A nanobody against the ribosomal silencing factor RsfS

Target, RsfS from Pseudomonadota: MKSSSSPEHTPPSVPNPTSLQRWVSNPSLLAQTVIQALEDIKAKDIEQLEVRTLTSLFDTLIIASADSTRQTRALARHVEDQVRALGAPILSTEGQHSGEWILVDLGSVIVHIMQPAVRTYYDLTTLWQRPGNRPEAPPRAA

Starting nanobody (VHH): QVQLQESGGGLVQAGGSLRLSCAASGSISYLHPMGWYRQAPGKQREFVAISFAGLTAYAGSVKGRFTISRDNAKNTVYLQMNSLEPEDTAVYYCNVATPAGSYWGQGTQVTVSA

Folding the sequences together gives this model.
């Protein structure tokens, strides 16, 4: 499997700029692609949070759940495949071995695929949405 | 594996200040929530503050007095504790949450005398 090891080779000499570069000029296309991939494999409780007014580190946070580690891995793999088909880079993926929490870093979009117990424990959504909804974690500064 | 090293605890009079530090080693980035929890004798461990991707949240009992900050280049989180009260006396634990696991430091004692 050596065909992908030669980064010096350019993509097809005349790519269709409209289709190949749409994700670069349309940030929401990457997020939409992730959401569809999660829906394809029946993720639960999919949340998309736009955070660029709150942080400069990335634009969109997507969190979804699945009950089994087989399903979380399938979700992550499908997200990766669909993002790759779009021509967008995947910077890293973590947690695939255990499957309890898989983190996919797409740069401007960060994807968390978590079993429900892990998601509840860390409550990542509350940090971004409604500080007052968290009984012990009042919120205001953020 | 991730190892956490806390420092900065000690004995201080009420109204005083301390700054805690926690340096993480291993594969940690700004994508991993880091924070502080504390446990007073005879009580359950409770949330104090968390930093994730440039945002922060605080327990109600410390808001306005404690400030968490984070240096992502050093994978280090800080807790500036001002206006300390005797009720803040506890062992303070640093935590980082990753897909590979949740990691805890060994804790640093903070004692606030009246």
């Amino acid at each position: 499997m050596k065909s992908s090891s030669s980064p010096e080779h350019t993509p097809p000499s005349v790519p269709n700029p409209t289709s190949l570069q749409r994700w670069v000029s349309n940030p929401s296309l990457l997020a939409q692609t992730v959401i569809q991939a999660l829906e394809d494999i029946k993720a639960k409780d999919i949340e998309q949070l736009e955070v660029r007014t709150l942080t400069s580190l990335f634009d969109t946070l997507i969190i979804a759940s699945a009950d089994s580690t087989r399903q979380t891995r399938a979700l992550a793999r499908h997200v990766e495949d669909q993002v790759r088909a779009l021509g967008a880079p995947i910077l890293s993926t973590e947690g695939q071995h255990s499957g309890e929490w898989i983190l996919v870093d797409l740069g401007s979009v960060i994807v968390h695929i978590m079993q429900p117990a892990v998601r509840t424990y860390y409550d990542l959504t509350t940090l971004w949405q409604r500080p007052g909804n968290r009984p012990e974690a009042p919120p205001r500064a953020a | 594996q991730v190892q956490l090293q806390e420092s900065g605890g000690g004995l201080v009079q009420a109204g005083g200040s301390l700054r805690l530090s926690c340096a993480a080693s291993g594969s940690i980035s700004y994508l991993h929530p880091m924070g502080w929890y504390r446990q007073a004798p005879g009580k359950q461990r409770e949330f104090v503050a968390i930093s994730f991707a440039g945002l922060t949240a605080y327990a109600g009992s410390v808001k306005g007095r404690f400030t968490i900050s984070r240096d992502n280049a050093k994978n280090t989180v800080y807790l500036q504790m001002n206006s300390l009260e005797p009720e803040d006396t506890a062992v303070y634990y640093c935590n980082v949450a990753t897909p590979a696991g949740s990691y805890w430091g060994q804790g640093t004692q903070v004692t606030v005398s009246a």

The site is largely hydrophobic. The target offers Leu54, Thr55, Leu57 and Phe58 on a loop; Glu94, Trp101, Leu103, Asp105 and Ile110 on strands; and the helical residues Tyr122, Leu124, Leu127 and Trp128. In the starting nanobody, CDR1 lies mainly against the strands, CDR2 spans the loop and helical surface, and CDR3 gathers around target Trp101. Numbering runs sequentially along each chain, without an antibody scheme.

Every structure and outcome here is computed, and none rests on a binding measurement. Each design is made from, and compared with, the best so far, called the working design.

1. F52Y gives stronger predicted binding and becomes the working design. In CDR2, Phe52 rests against target Leu124, Leu127 and Trp128. Tyrosine keeps the last two contacts and adds a hydrogen bond to target His112. Reaching a polar partner beside the hydrophobic patch probably accounts for the gain, although the nanobody also shifts and its Leu31 leaves target Leu103.

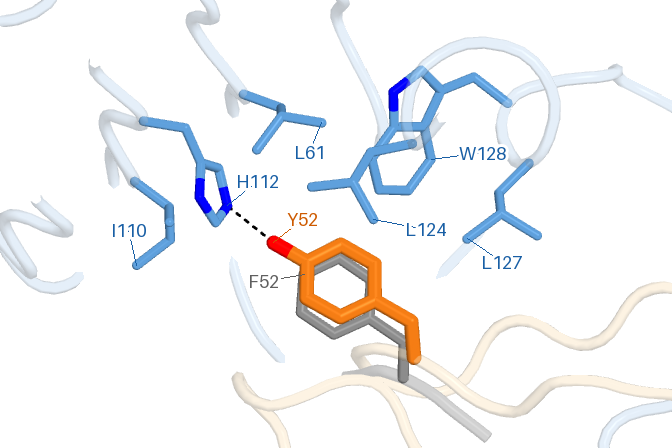
F52Y, with the old side chain in gray, the new one in orange, and target residues including His112, Leu124, Leu127 and Trp128 in blue. Here and below, any dashes link polar atoms that lie close in one sampled model; a bond that most other predictions lack is treated as absent in the text.

2. With H32S, predicted binding is weaker, and histidine stays. His32 of CDR1 forms a hydrogen bond to target Glu94, whereas serine finds no lasting partner, probably because it is too short to reach the carboxylate. Binder Leu31 regains target Leu103, but this does not make up the difference.

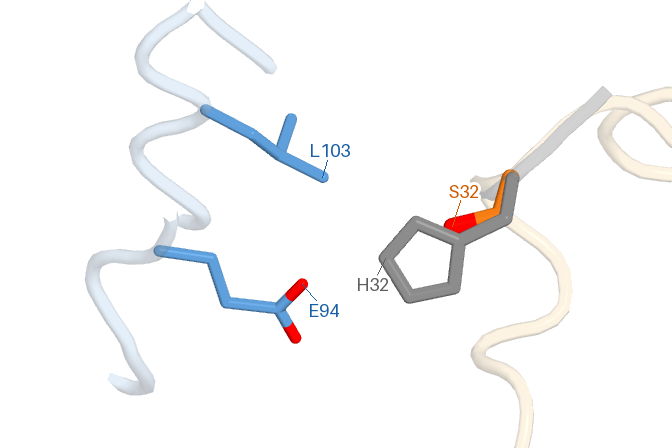
H32S beside target Glu94 and Leu103.

3. H32Y leaves predicted binding essentially unchanged and is not adopted. Tyrosine preserves the hydrogen bond to target Glu94 and adds packing against that residue and Leu103, while further contacts appear elsewhere. Taken with the serine result, this suggests that reaching the glutamate matters more here than covering extra surface.

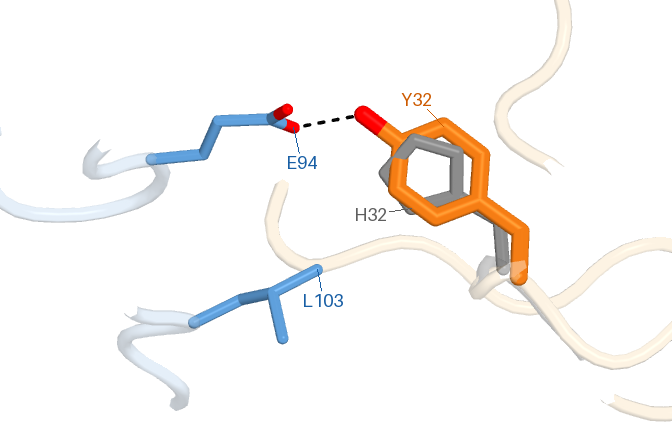
H32Y with target Glu94 and Leu103.

4. Y52M + A53G strengthens predicted binding, and both replacements are carried forward. Met52 touches target Trp128 but gives up the tyrosine's contacts with His112 and Leu127. Gly53 loses the alanine's contact with target Phe58 while retaining the backbone hydrogen bond to Thr55. The nanobody resettles, bringing its Leu55 against target Val51 and Thr55. A flexible side chain next to a glycine may let CDR2 seat better, but neither replacement can be credited alone.

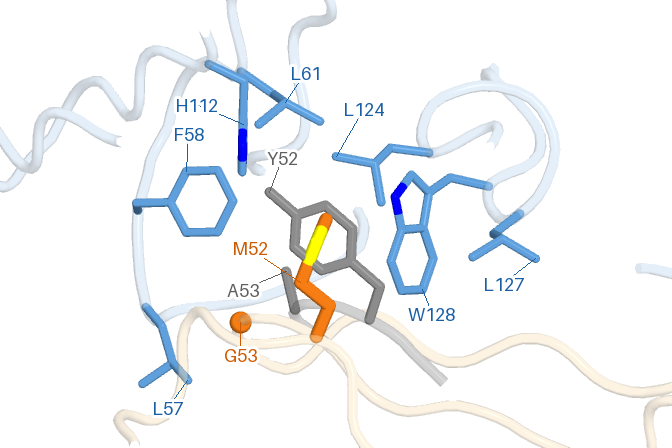
Y52M + A53G among target residues including Phe58, His112, Leu127 and Trp128.

5. Predicted binding is weaker after M52L, so methionine is retained. Leucine maintains the contact with target Trp128 and adds one with Leu127, so the contacts do not explain the loss. Its branched shape may simply fit less comfortably than the unbranched methionine.

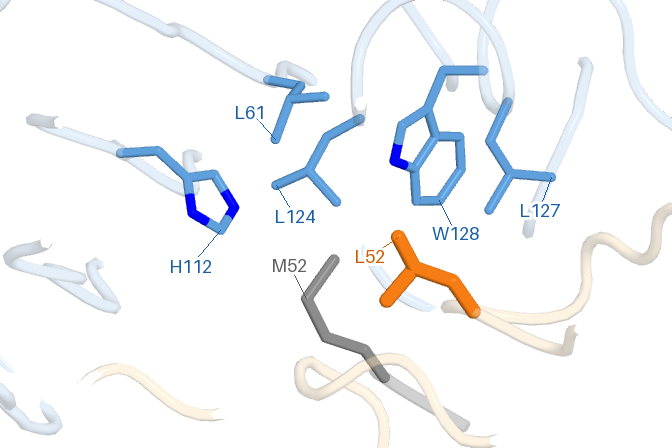
M52L near target Leu61, His112, Leu124, Leu127 and Trp128.

6. G53V makes predicted binding much weaker and is set aside. The backbone hydrogen bond to target Thr55 survives, and valine adds contacts with target Leu57 and Phe58. However, the nanobody moves: its Leu55 loses target Val51 and Thr55, and its Leu31 trades target Phe58 for Leu103. A branched side chain at this point in CDR2 seems to gain contacts at its neighbours' expense.

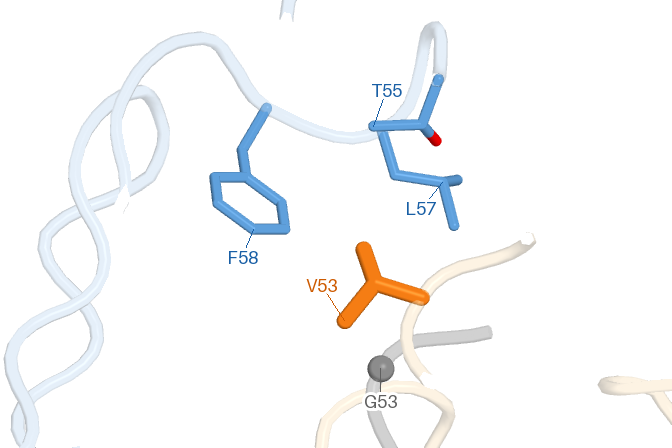
G53V next to target Thr55, Leu57 and Phe58.

7. For A97L + T98K, predicted binding is about the same, and the working design stands. In CDR3, Leu97 meets the same target rings as alanine, those of Trp101 and Tyr122. Lys98, like the threonine, only grazes the surface. It lies near target Glu94 without forming a salt bridge, so the longer side chains appear to add little.

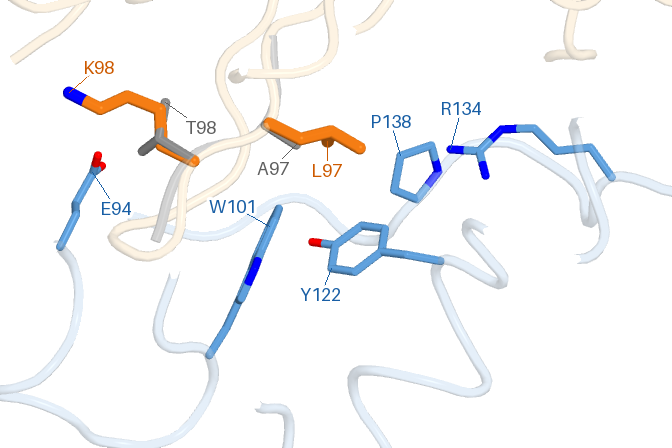
A97L + T98K near target Glu94, Trp101 and Tyr122, with the earlier binder superimposed on the new pose.

8. L31Y leads to much weaker predicted binding, and leucine remains. Leu31 of CDR1 nestles among target Phe58, Asp105 and Ile110. Tyrosine holds on to the two hydrophobic partners but loses the aspartate, and the nanobody changes position. The space probably suits a compact aliphatic group better than a long, rigid ring with a polar tip.

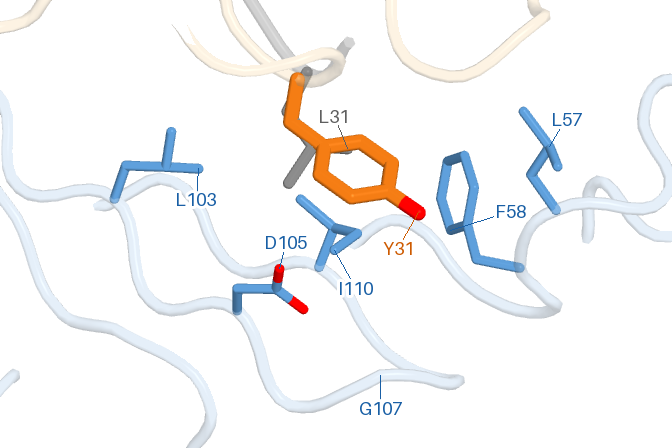
L31Y among target residues including Phe58, Leu103, Asp105 and Ile110.

9. L55A weakens predicted binding and is not kept. Leu55 of CDR2 lies against target Val51, Leu54, Thr55 and Trp128, whereas alanine, in a shifted complex, touches only Leu127 and Trp128. Binder Ile50 and Ala57 also lose target Leu127. A methyl group is probably too small to bridge the target's loop and helix.

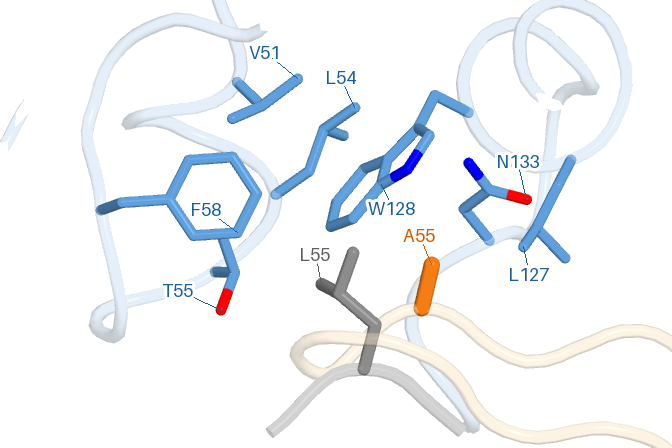
L55A with target residues including Val51, Leu54, Thr55, Leu127 and Trp128.

10. Predicted binding is much weaker with L55E + A97F, and neither replacement is retained. The nanobody cannot be placed reliably, so its new contacts are unknown. Glutamate would bring a charge into the mostly nonpolar surroundings of binder Leu55, and phenylalanine might crowd target Trp101 and Tyr122 where alanine fits. Either or both could be responsible.

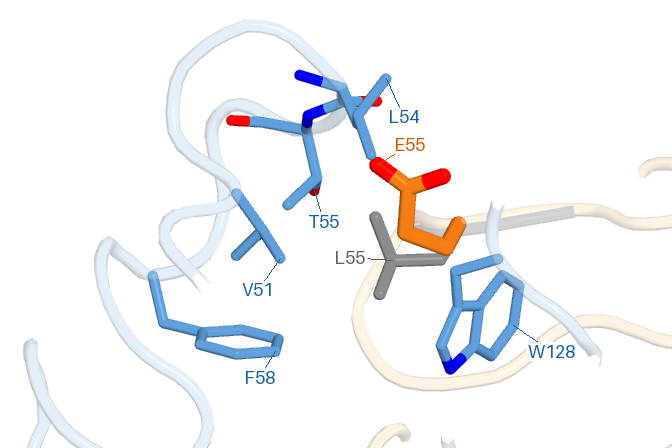
L55E, with the variant superimposed on the earlier pose, near target Val51, Leu54, Thr55, Phe58 and Trp128.

11. L55Y yields stronger predicted binding and enters the working design. Tyrosine keeps the leucine's contacts with target Leu54 and Trp128, and exchanges Val51 and Thr55 for Pro131. As the nanobody adjusts, its Leu31 recovers target Leu103. Aromatic rings often pack well against proline, and this reach to a second target loop may explain the improvement.

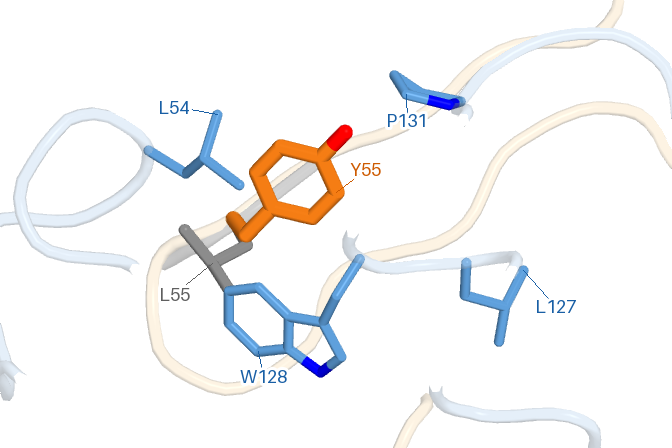
L55Y beside target Leu54, Leu127, Trp128 and Pro131, with the earlier binder superimposed on the new pose.

12. After P99W, predicted binding is much weaker, so proline stays. Pro99 of CDR3 sits against target Glu94, Trp101 and Leu103. Tryptophan touches Gly95 in place of Leu103, and the complex rearranges. A new hydrogen bond from binder Tyr30 to target Asp105 does not compensate. The indole may be too large, and removing proline may also loosen the loop.

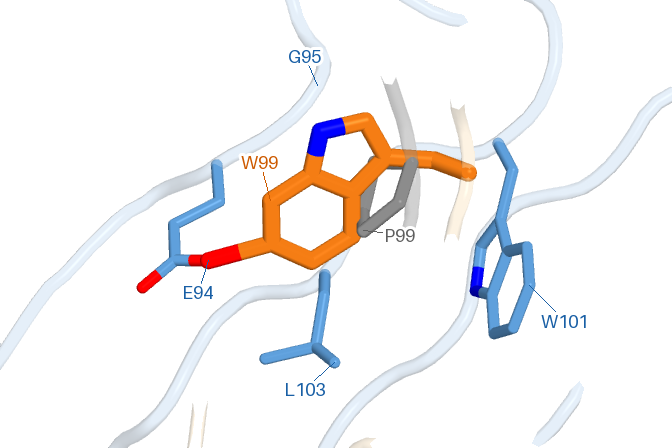
P99W with target Glu94, Gly95, Trp101 and Leu103.

13. Y55H + Y58K makes predicted binding stronger, and both CDR2 replacements are kept. His55 no longer packs against target Pro131, but retains Leu54 and Trp128 and adds hydrogen bonds to the target backbone at Leu127, Trp128 and Arg130. Where Tyr58 only brushes target Gly132 and Asn133, Lys58 rests on Gly132 and forms a backbone-to-backbone hydrogen bond with Pro131. The pair plausibly satisfies exposed backbone groups where the target's helix gives way to a loop. Their contributions cannot be separated, and no contact points to a role for the lysine's charge.

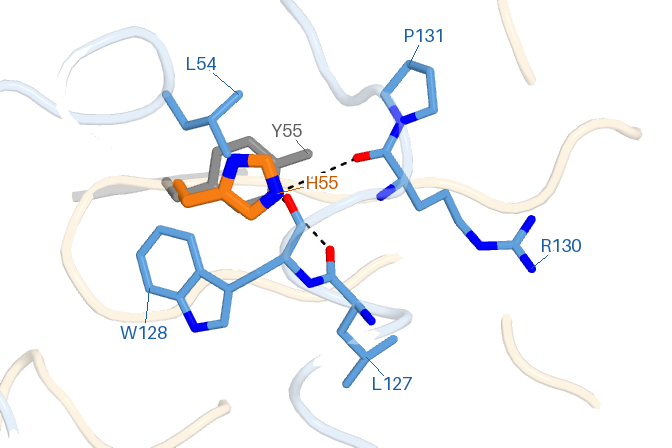
Y55H among target Leu54, Leu127, Trp128, Arg130 and Pro131.

14. G54F results in much weaker predicted binding and is dropped. Gly54 of CDR2 scarcely meets the target, while phenylalanine presses against target Leu54, Thr55 and Trp128. In the altered complex, binder Gly53 loses its hydrogen bond to target Thr55, and binder Ile50 loses target Leu127. The ring probably displaces CDR2, which may also depend on backbone angles that glycine adopts easily.

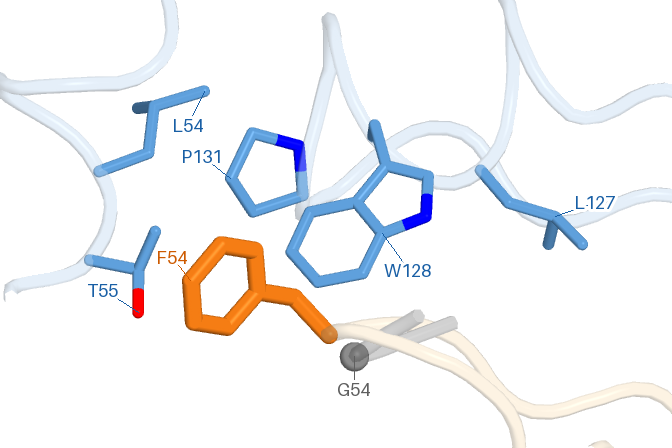
G54F near target Leu54, Thr55 and Trp128, with the earlier binder superimposed on the new pose.

15. With H55W + P99I, predicted binding is much weaker, and the working design is unchanged. No dependable model of the complex emerges. Tryptophan may be unable to reproduce the histidine's hydrogen bonds to the target backbone, and isoleucine lacks the ring that proline sets against target Trp101. The loss cannot be assigned to either alone.

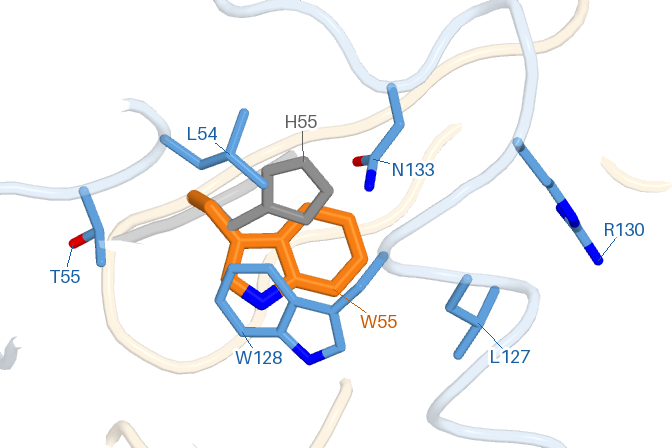
H55W with target residues including Leu54, Leu127, Trp128 and Arg130.

The best design overall is design 13, which carries F52M + A53G + L55H + Y58K relative to the start and has much stronger predicted binding.

Final nanobody: QVQLQESGGGLVQAGGSLRLSCAASGSISYLHPMGWYRQAPGKQREFVAISMGGHTAKAGSVKGRFTISRDNAKNTVYLQMNSLEPEDTAVYYCNVATPAGSYWGQGTQVTVSA

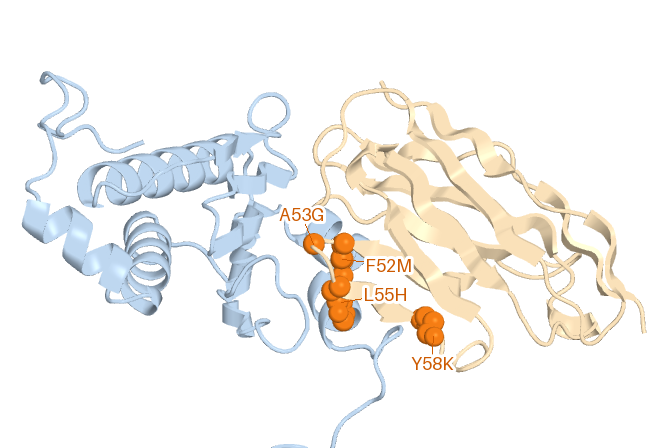
The whole final complex, with the target in pale blue, the binder in pale orange and side chains that differ from the start as orange spheres.

In this confidently modelled interface, CDR2 combines hydrophobic packing with recognition of the target backbone. The predictions favor flexible Met52 against target Leu127 and Trp128, together with Gly53, whose backbone bonds to target Thr55. Binder position 55 does best with enough bulk to span target Leu54 and Trp128, and histidine, paired with Lys58, adds hydrogen bonds at the end of the helix. Binder Thr56 and framework residues Phe47 and Ile68 extend the contact along the target loop from Arg130 to Asn133.

Across the strands, the predictions favor a compact hydrophobic Leu31, a side chain at binder position 32 long enough to hydrogen-bond with target Glu94, and Pro99 against target Trp101. Alanine appears sufficient at binder position 97. They argue against bulk at binder positions 53 and 54, large aromatic rings at 31 and 99, leucine at 52, and short side chains at 32 and 55. Glutamate and tryptophan at 55 are also suspect, though each is seen only alongside another replacement. Extra contacts alone are a poor guide on this surface, especially when they disturb those the neighbouring residues already make.